A phenylalanine on the target's beta sheet lay beneath a binder helix, between the target strands that the binder paired with. The target was the [ribosomal protein bS18]-alanine N-acetyltransferase from Acidobacteriota, possibly one domain of it, and the design was a 70-residue minibinder. All structures and effects on binding were computed, and none was tested by experiment.

Target sequence: MLAIEQASFTNPWTRDMYLAELENRGVSYCFLARNDAGRVVGFCSFWRILDELHINNLAVLPEHRRTGVGSALLAHVLKEGERLGAHRATLEVRRSNDAARLLYERFGFSVRGVRQAYYTGPVEDALVLWREGLTAAAGS

Starting binder sequence: QKFDEEKFSLSPSQQPRLQSMARAKADGDLEAFISSYRALLADASESTREALSEIFRFLREDDYVVYANQ

Predicted complex (target, then binder):
């Protein structure tokens, strides 16, 4: 059963924690995925805050949703997060986004919270997903 | 076809602006989308500016599939 929790990234505490980590580490990244013609067909933005990998955006052109671009980007980001010293990962998606939830569940994430009315165009709750442990177990 | 991955770093001021740009697009707020992009470019180096313009063009598409947005 989904955990229900109201949270907001406009909260000054959360923003101040992000700003403090940026001042201390100063490291954030984007991966771009390009096709043979050089067009960007997907991207992911992420950073490490404290011991957490935060995936801020992950999006893919629809003609590539079944070609593994999203999974490949996610795999690279999780590997980079582990290399950077993160021990867990988190992200938000629209509550209605079943495809994203299923993708992340295959990568070991689970829904751990809900942010009510987090999105505004249209208004919708966000699911907050977490994966505990980024250190790879031997043998996939 | 296979795809190639390219990684680039964002400065501390650029990451929150990229998040704001992507969020404004997801919310359908064109004015905020454009102003966030302009603010993002104002601090960008030449090489970073090119990568950011590619993300801007990507985000202009109306039918991309979102797997995460903060």
């Amino acid at each position: 059963m989904l955990a229900i929790e109201q949270a907001s990234f406009t909260n000054p505490w959360t923003r101040d924690m992000y700003l403090a980590e940026l001042e201390n580490r100063g490291v954030s990244y984007c991966f771009l995925a390009r096709n043979d013609a050089g067009r960007v067909v997907g991207f992911c933005s992420f950073w490490r805050i404290l011991d957490e990998l935060h995936i801020n955006n992950l999006a893919v052109l629809p003609e590539h949703r079944r070609t593994g671009v999203g999974s490949a980007l996610l795999a690279h980001v999780l590997k980079e997060g582990e290399r950077l010293g993160a021990h867990r990962a988190t992200l938000e998606v629209r509550r209605s986004n079943d495809a994203a939830r299923l993708l992340y569940e295959r990568f070991g994430f689970s829904v751990r919270g809900v942010r009510q009315a987090y999105y505004t165009g249209p208004v919708e709750d966000a699911l907050v997903l977490w994966r505990e442990g980024l250190t790879a177990a031997a043998g996939s | 076809q296979k795809f190639d991955e390219e990684k680039f770093s964002l400065s501390p001021s650029q990451q929150p602006r990229l998040q704001s740009m992507a969020r404004a697009k997801a919310d359908g707020d064109l004015e905020a989308f454009i102003s966030s992009y302009r603010a993002l470019l104002a601090d960008a180096s030449e090489s970073t500016r090119e990568a950011l313009s590619e993300i801007f063009r990507f985000l202009r598409e109306d039918d991309y599939v979102v797997y995460a947005n903060q």

The binder's first strand ran along target residues Ser28 to Arg34, and its second along Asn56 to Val60. Its first helix reached target Trp47, while its third covered that phenylalanine, Phe43. Each candidate carried substitutions in the best binder so far, called the parent sequence.

Y67F+N69D altered the second strand. Binder Tyr67 had nestled among target Leu58, Val60, Ala100, Leu103 and Tyr104, and Asn69 had hydrogen-bonded to target Glu92 and Tyr119. Predicted affinity fell, and the starting sequence stayed. No reliable bound structure emerged, so the effects of removing a hydroxyl and adding a charge could not be separated.

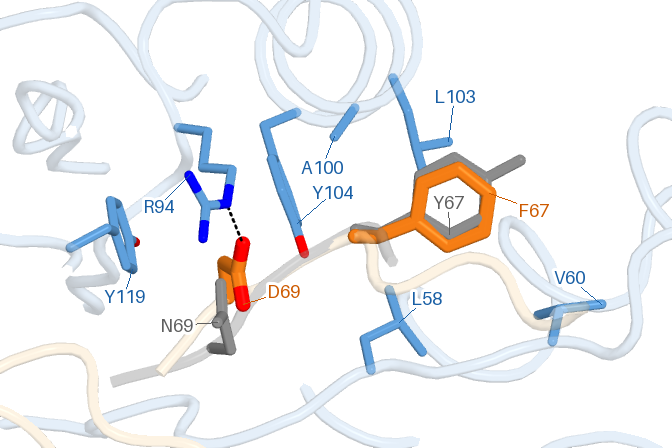
Y67F+N69D is shown near target Leu58, Tyr104 and Tyr119, with old side chains gray, new ones orange and target residues blue. The close-ups each come from a single predicted structure, whose polar contacts are dashed; a bond that most other predictions lack is treated as absent in the text.

F8H replaced a first-strand phenylalanine that had lain against target Cys30 and Leu32 while pairing with the Cys30 backbone. The candidate came out behind in the prediction and was dropped. Its placement was uncertain, but the smaller, more polar histidine ring probably suited this hydrophobic patch less well.

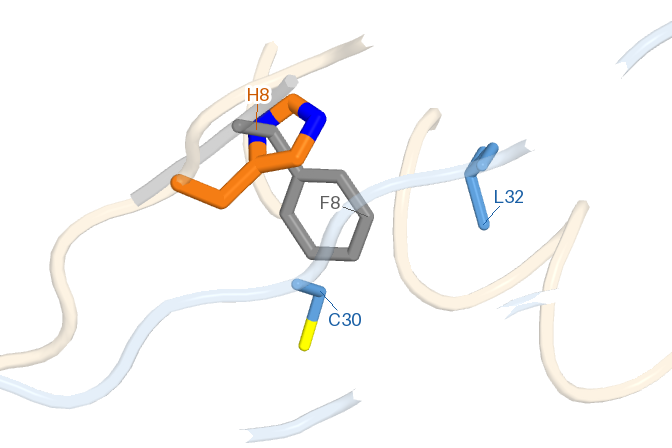
F8H is shown beside target Cys30 and Leu32.

F8P+P12A changed the same phenylalanine along with binder Pro12, which had only grazed target Leu22 and Gly26 from the first helix. Predicted affinity declined, with no dependable pose, and neither substitution was kept. Proline lacks the amide hydrogen used in strand pairing, a plausible liability at position 8, although P12A could have contributed.

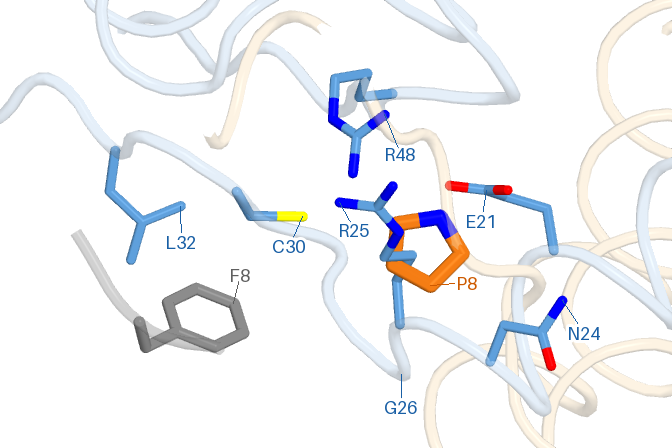
F8P is laid onto the parent's pose near target Cys30 and Leu32.

In E5P+E6D, both substitutions lay in the first strand, where Glu5 had hydrogen-bonded to target His76, and Glu6 had paired with target Leu32 and formed a salt bridge with Arg34. The parent sequence stayed ahead in the prediction. The candidate could not be placed confidently; proline may have distorted the strand, or the shorter aspartate may have reached the arginine poorly.

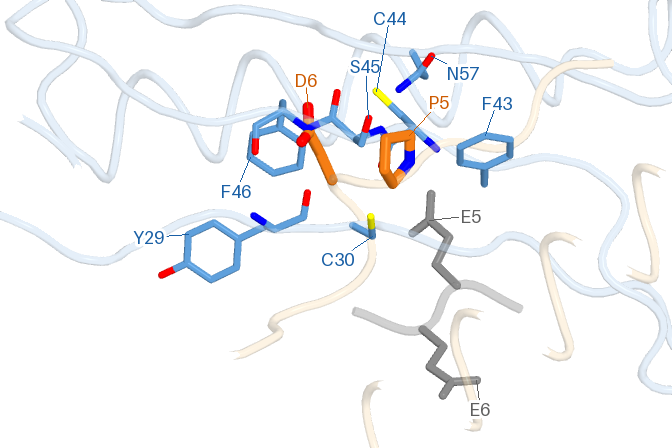
E5P+E6D is overlaid on the parent's pose, with target Tyr29, Cys30 and Phe43 among the residues drawn.

Q15M exchanged a first-helix glutamine that had rested against target Ser28 and Trp47. Predicted affinity rose, and this became the parent sequence. Met15 kept those neighbors and also reached target Ser45, Phe46 and Asn56, suggesting that a flexible nonpolar chain filled the space better than an amide. The gain came despite lost hydrogen bonds from binder Arg23 to target Tyr118 and from binder Asp27 to target Thr120.

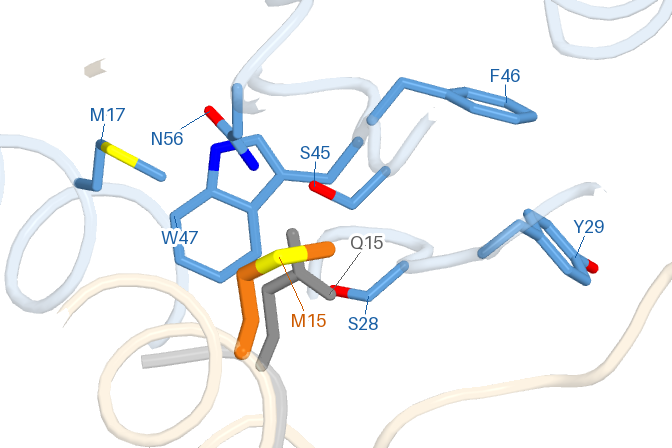
Q15M is shown among target Ser28, Ser45, Phe46, Trp47 and Asn56.

P12K+A68N involved binder Pro12, now brushing target Glu21, and second-strand Ala68, which had sat against target Asn57 and Leu58. This candidate came out far behind in the prediction and was discarded. Its pose was unresolved. Asparagine may have crowded a space suited to a methyl group, though the lysine's share was unknown.

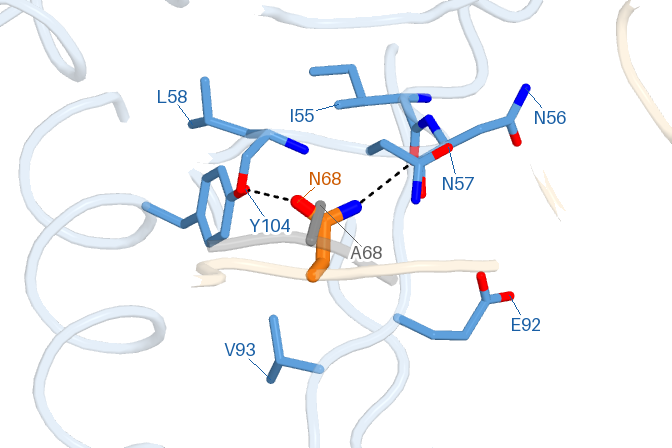
A68N is shown near target Asn57, Leu58 and Glu92.

Near the binder's amino terminus, F3L+E5Q replaced Phe3, which had touched target Ala33, Ala72, Leu73 and His76, and Glu5, which had contacted target Phe31 and hydrogen-bonded to His76. Predicted affinity fell, leaving the parent sequence in place. Without a trustworthy pose, loss of the aromatic surface and loss of the negative charge both remained possible causes.

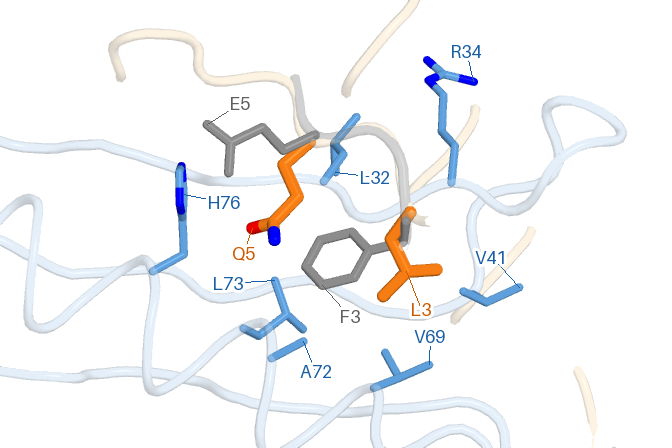
F3L+E5Q is shown with target Val69, Ala72, Leu73 and His76.

K7L+P16R changed first-strand Lys7, which had lain across target Tyr29 and Phe31 and formed a salt bridge with Glu80, and first-helix Pro16, which had no consistent partner. Predicted affinity rose sharply, and both substitutions were carried forward. Leu7 gave up the salt bridge but added target Phe46 to its aromatic neighbors. Arg16 met target Leu19 and formed a salt bridge with Glu23, while binder Met15 lost touch with target Phe46 and Asn56. Better hydrophobic packing, the new charge pair and removal of a helix proline could each have helped.

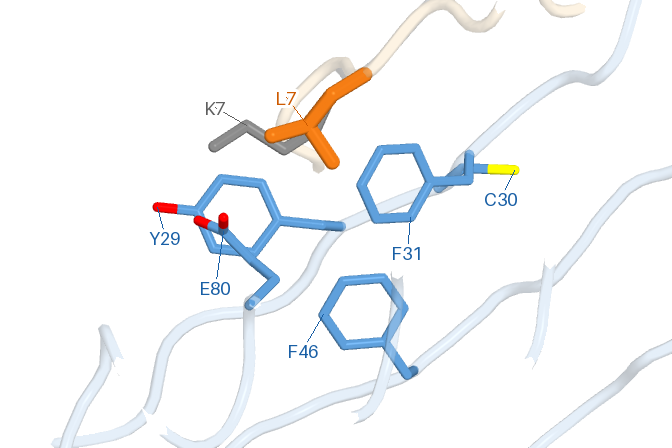
K7L is shown against target Tyr29, Phe31, Phe46 and Glu80.

E6K reversed the charge of binder Glu6, which had leaned on target Leu32 and formed the salt bridge with Arg34. The candidate fell far behind in the prediction and was rejected. Lys6 preserved the backbone pairing with target Leu32 but lost the side-chain packing and the salt bridge. The target's arginine apparently favored an acidic partner here.

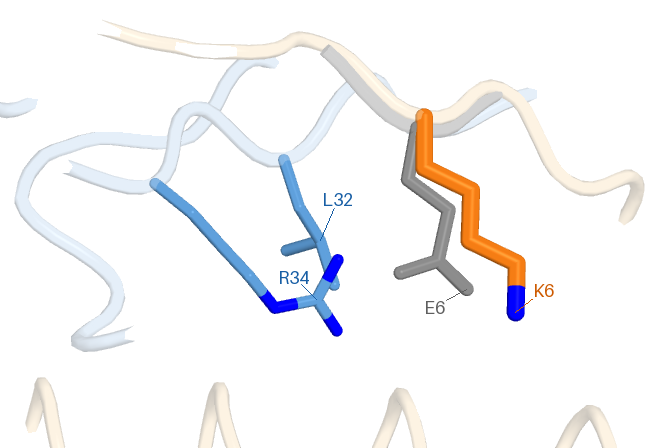
E6K is shown beside target Leu32 and Arg34.

F8L+F58W replaced binder Phe8, over target Cys30 and Leu32, and third-helix Phe58, which had occupied a pocket lined by target Val40 to Phe43 and Ala59 to Leu61. Predicted affinity dropped steeply, and the pair was set aside. No convincing complex was obtained. Tryptophan may have overfilled the pocket, leucine may have covered its patch less well, or both.

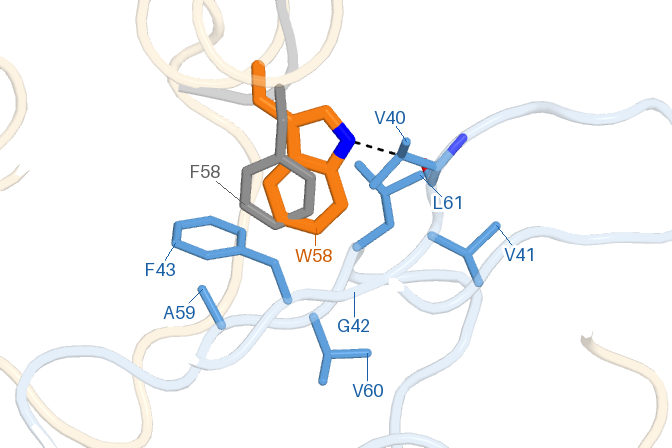
F58W is shown among target Val40, Phe43, Ala59 and Leu61.

Q19M altered a first-helix glutamine in contact with target Trp47 and Asn56. It came out ahead in the prediction and joined the parent sequence. Met19 had the same partners, so the benefit may have come from a less polar surface against the tryptophan. Elsewhere, binder Met15 reached target Leu22, binder Arg23 regained its bond to the target Tyr118 backbone, and binder Asn69 traded a hydrogen bond with target Tyr119 for one with Asn57.

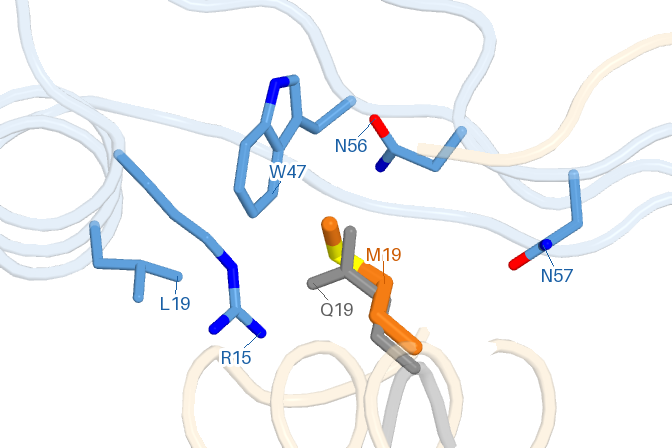
Q19M is shown next to target Trp47 and Asn56.

F3Y+A51P changed binder Phe3, then against target Ala33, Val69 and Ala72, and third-helix Ala51, at the fringe of target Leu32 and Arg34. Predicted affinity increased, and both were retained. Tyr3 kept target Ala33 and Val69 but not Ala72, and Pro51 remained peripheral. Binder Arg16 gained contact with target Trp47, while binder Leu10 lost a backbone bond to target Ser28 and binder Met15 left target Leu22. These shifts did not clearly explain the improvement.

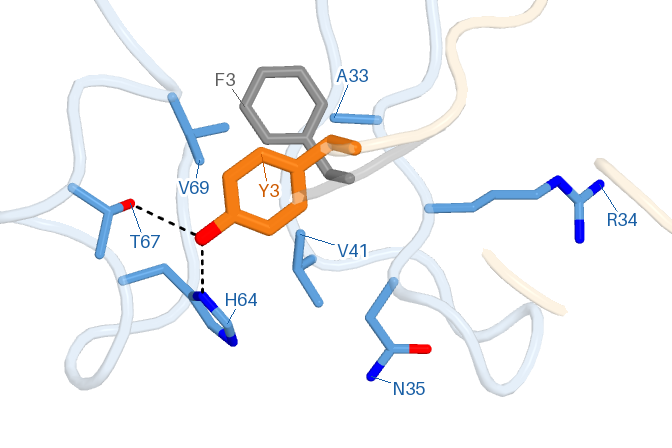
F3Y is shown near target Ala33 and Val69.

P12A, on its own, replaced the first-helix proline that now rested on target Leu22. Predicted affinity was about unchanged, so the parent sequence stood. Ala12 touched target Leu22 and Glu23, suggesting that either compact side chain served. Changes elsewhere were mixed: the binder's Leu10 and Met15 contacts returned, but its Arg16 left target Trp47 and its Arg23 approached the like-charged target Arg15.

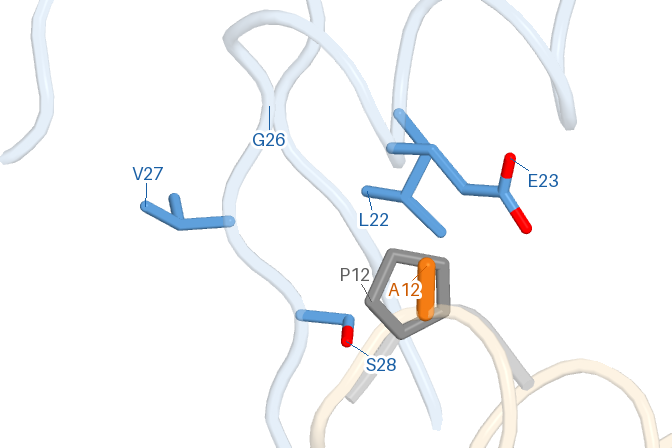
P12A is shown beside target Leu22 and Glu23.

L10H+Y64W substituted first-strand Leu10, backbone-paired with target Ser28, and loop residue Tyr64, which had touched target Ala59. The prediction put this candidate far behind, and it was not kept. Its binding geometry was uncertain, leaving open whether histidine's polarity or tryptophan's bulk was responsible.

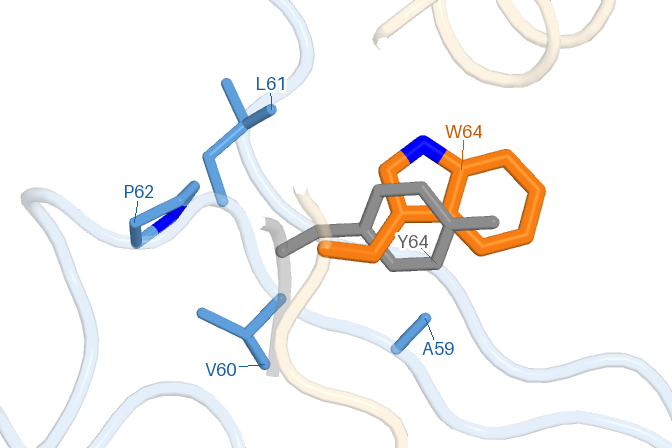
Y64W is shown alongside target Ala59, Val60, Leu61 and Pro62.

D4E+Y64G lengthened first-strand Asp4, whose backbone had paired with target Arg34, and removed the binder's Tyr64 ring from target Ala59. Predicted affinity fell, and the parent sequence was retained. Glu4 maintained the pairing, whereas Gly64 only skimmed target Pro62. Binder Asp63 and Val65 lost their packing against that proline, although some contacts formed elsewhere. A more flexible loop without its aromatic side chain was a plausible cause.

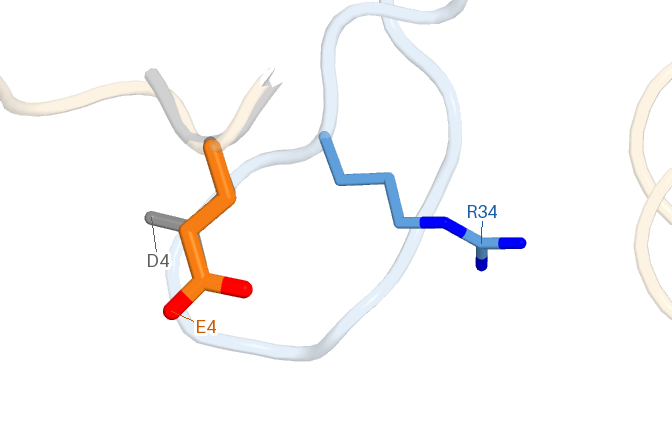
D4E is shown with target Arg34.

F58Y added a hydroxyl to binder Phe58, in the pocket bounded by target Val40, Phe43, Ala59 and Leu61. Predicted affinity fell a long way, and phenylalanine stayed. Tyr58 nevertheless kept the pocket contacts and hydrogen-bonded to the target backbone at Ala59, Val60 and Leu61, while binder Ala68 lost its packing against target Leu58 and Leu91. Burying the hydroxyl may have cost more than those bonds repaid, or nudged the second strand out of its best fit.

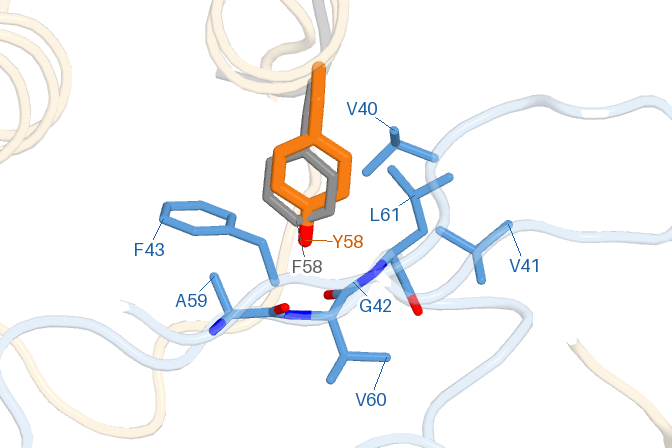
F58Y is shown among target Phe43, Ala59, Val60 and Leu61.

D4E+Y67F revisited binder Asp4, paired with target Arg34, and Tyr67, enclosed by target Leu58, Val60, Ala100, Leu103 and Tyr104. The candidate came out roughly level in the prediction and was not adopted. Both new residues reproduced the old contacts, though binder Ala68 lost target Leu91. The Tyr67 hydroxyl thus seemed dispensable. The result also pointed toward N69D and Y64G in the earlier pairs, more tentatively for N69D because its parent sequence had differed.

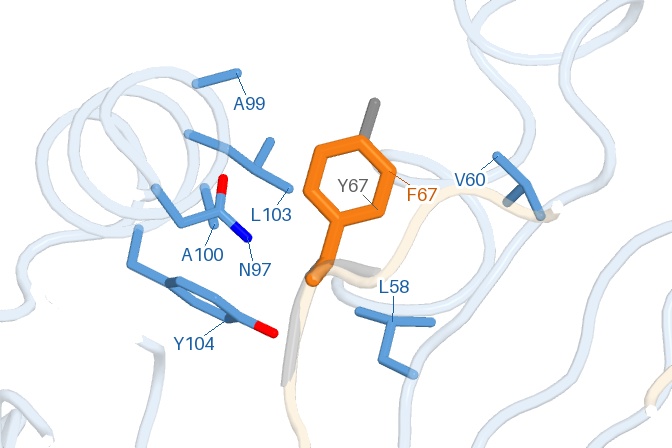
Y67F is shown among target Leu58, Val60, Ala100, Leu103 and Tyr104.

E5K+I55R placed positive charges at binder Glu5, the partner of target His76, and third-helix Ile55, which had covered target Leu32 and Phe43. A large fall in predicted affinity ruled the pair out, and no reliable pose was found. Arginine on a hydrophobic surface was probably costly, but the charge reversal at position 5 could also have mattered.

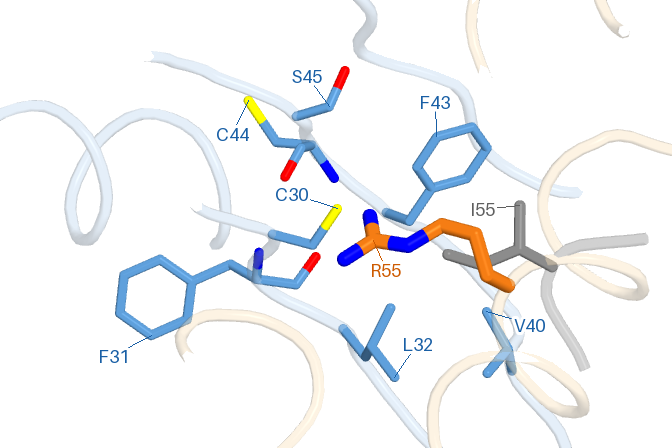
I55R is laid onto the parent's pose near target Leu32 and Phe43.

E54D shortened a third-helix glutamate that had lain against target Val40. Predicted affinity held about steady, and the parent sequence was kept. Asp54 formed a salt bridge with target Arg34 while binder Glu50 lost its own, so one acid appeared simply to have taken over from another.

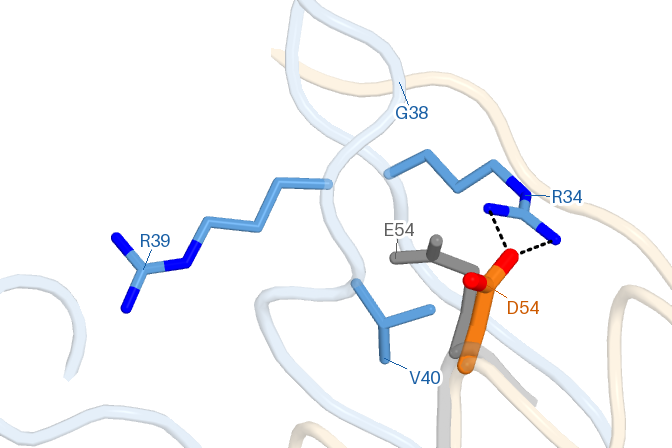
E54D is shown near target Arg34 and Val40.

The best design overall carried F3Y+K7L+Q15M+P16R+Q19M+A51P. It came out far ahead of the starting binder in the prediction, with a confidently modeled interface.

Final binder sequence: QKYDEELFSLSPSQMRRLMSMARAKADGDLEAFISSYRALLADASESTREPLSEIFRFLREDDYVVYANQ

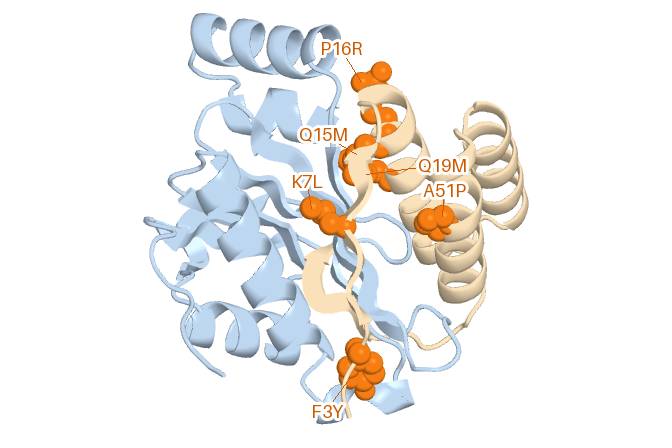
The final complex is shown with the target pale blue, the binder pale orange and the side chains that differ from the start as orange spheres.

Taken together, the predictions favored a binder that paired its strands with the target backbone along Ser28 to Arg34 and Asn56 to Val60, and covered the adjoining surfaces with closely fitting nonpolar side chains. On the first strand, they favored glutamate at position 6 for target Arg34 and phenylalanine at position 8 over target Cys30 and Leu32. On the first helix, methionine was preferred to glutamine at both 15 and 19, around target Trp47. The largest gain came from leucine at 7, against target Tyr29, Phe31 and Phe46, together with arginine at 16, which ended up on target Trp47 without its earlier salt bridge. Binder Tyr3 and Pro51 were likewise supported only as a pair.

The rest of the favored interface used binder Phe58 in the pocket beside target Phe43, hydrophobic Ile55 and Leu59 over that same ring, and either tyrosine or phenylalanine at 67. The clearest things to avoid were lysine at 6, histidine at 8 and tyrosine at 58, even with its extra hydrogen bonds. Paired substitutions argued less firmly against proline within the first strand, loss of the acid at 5, arginine at 55, tryptophan at 58, glycine or tryptophan at 64, a larger residue at 68 and aspartate at 69.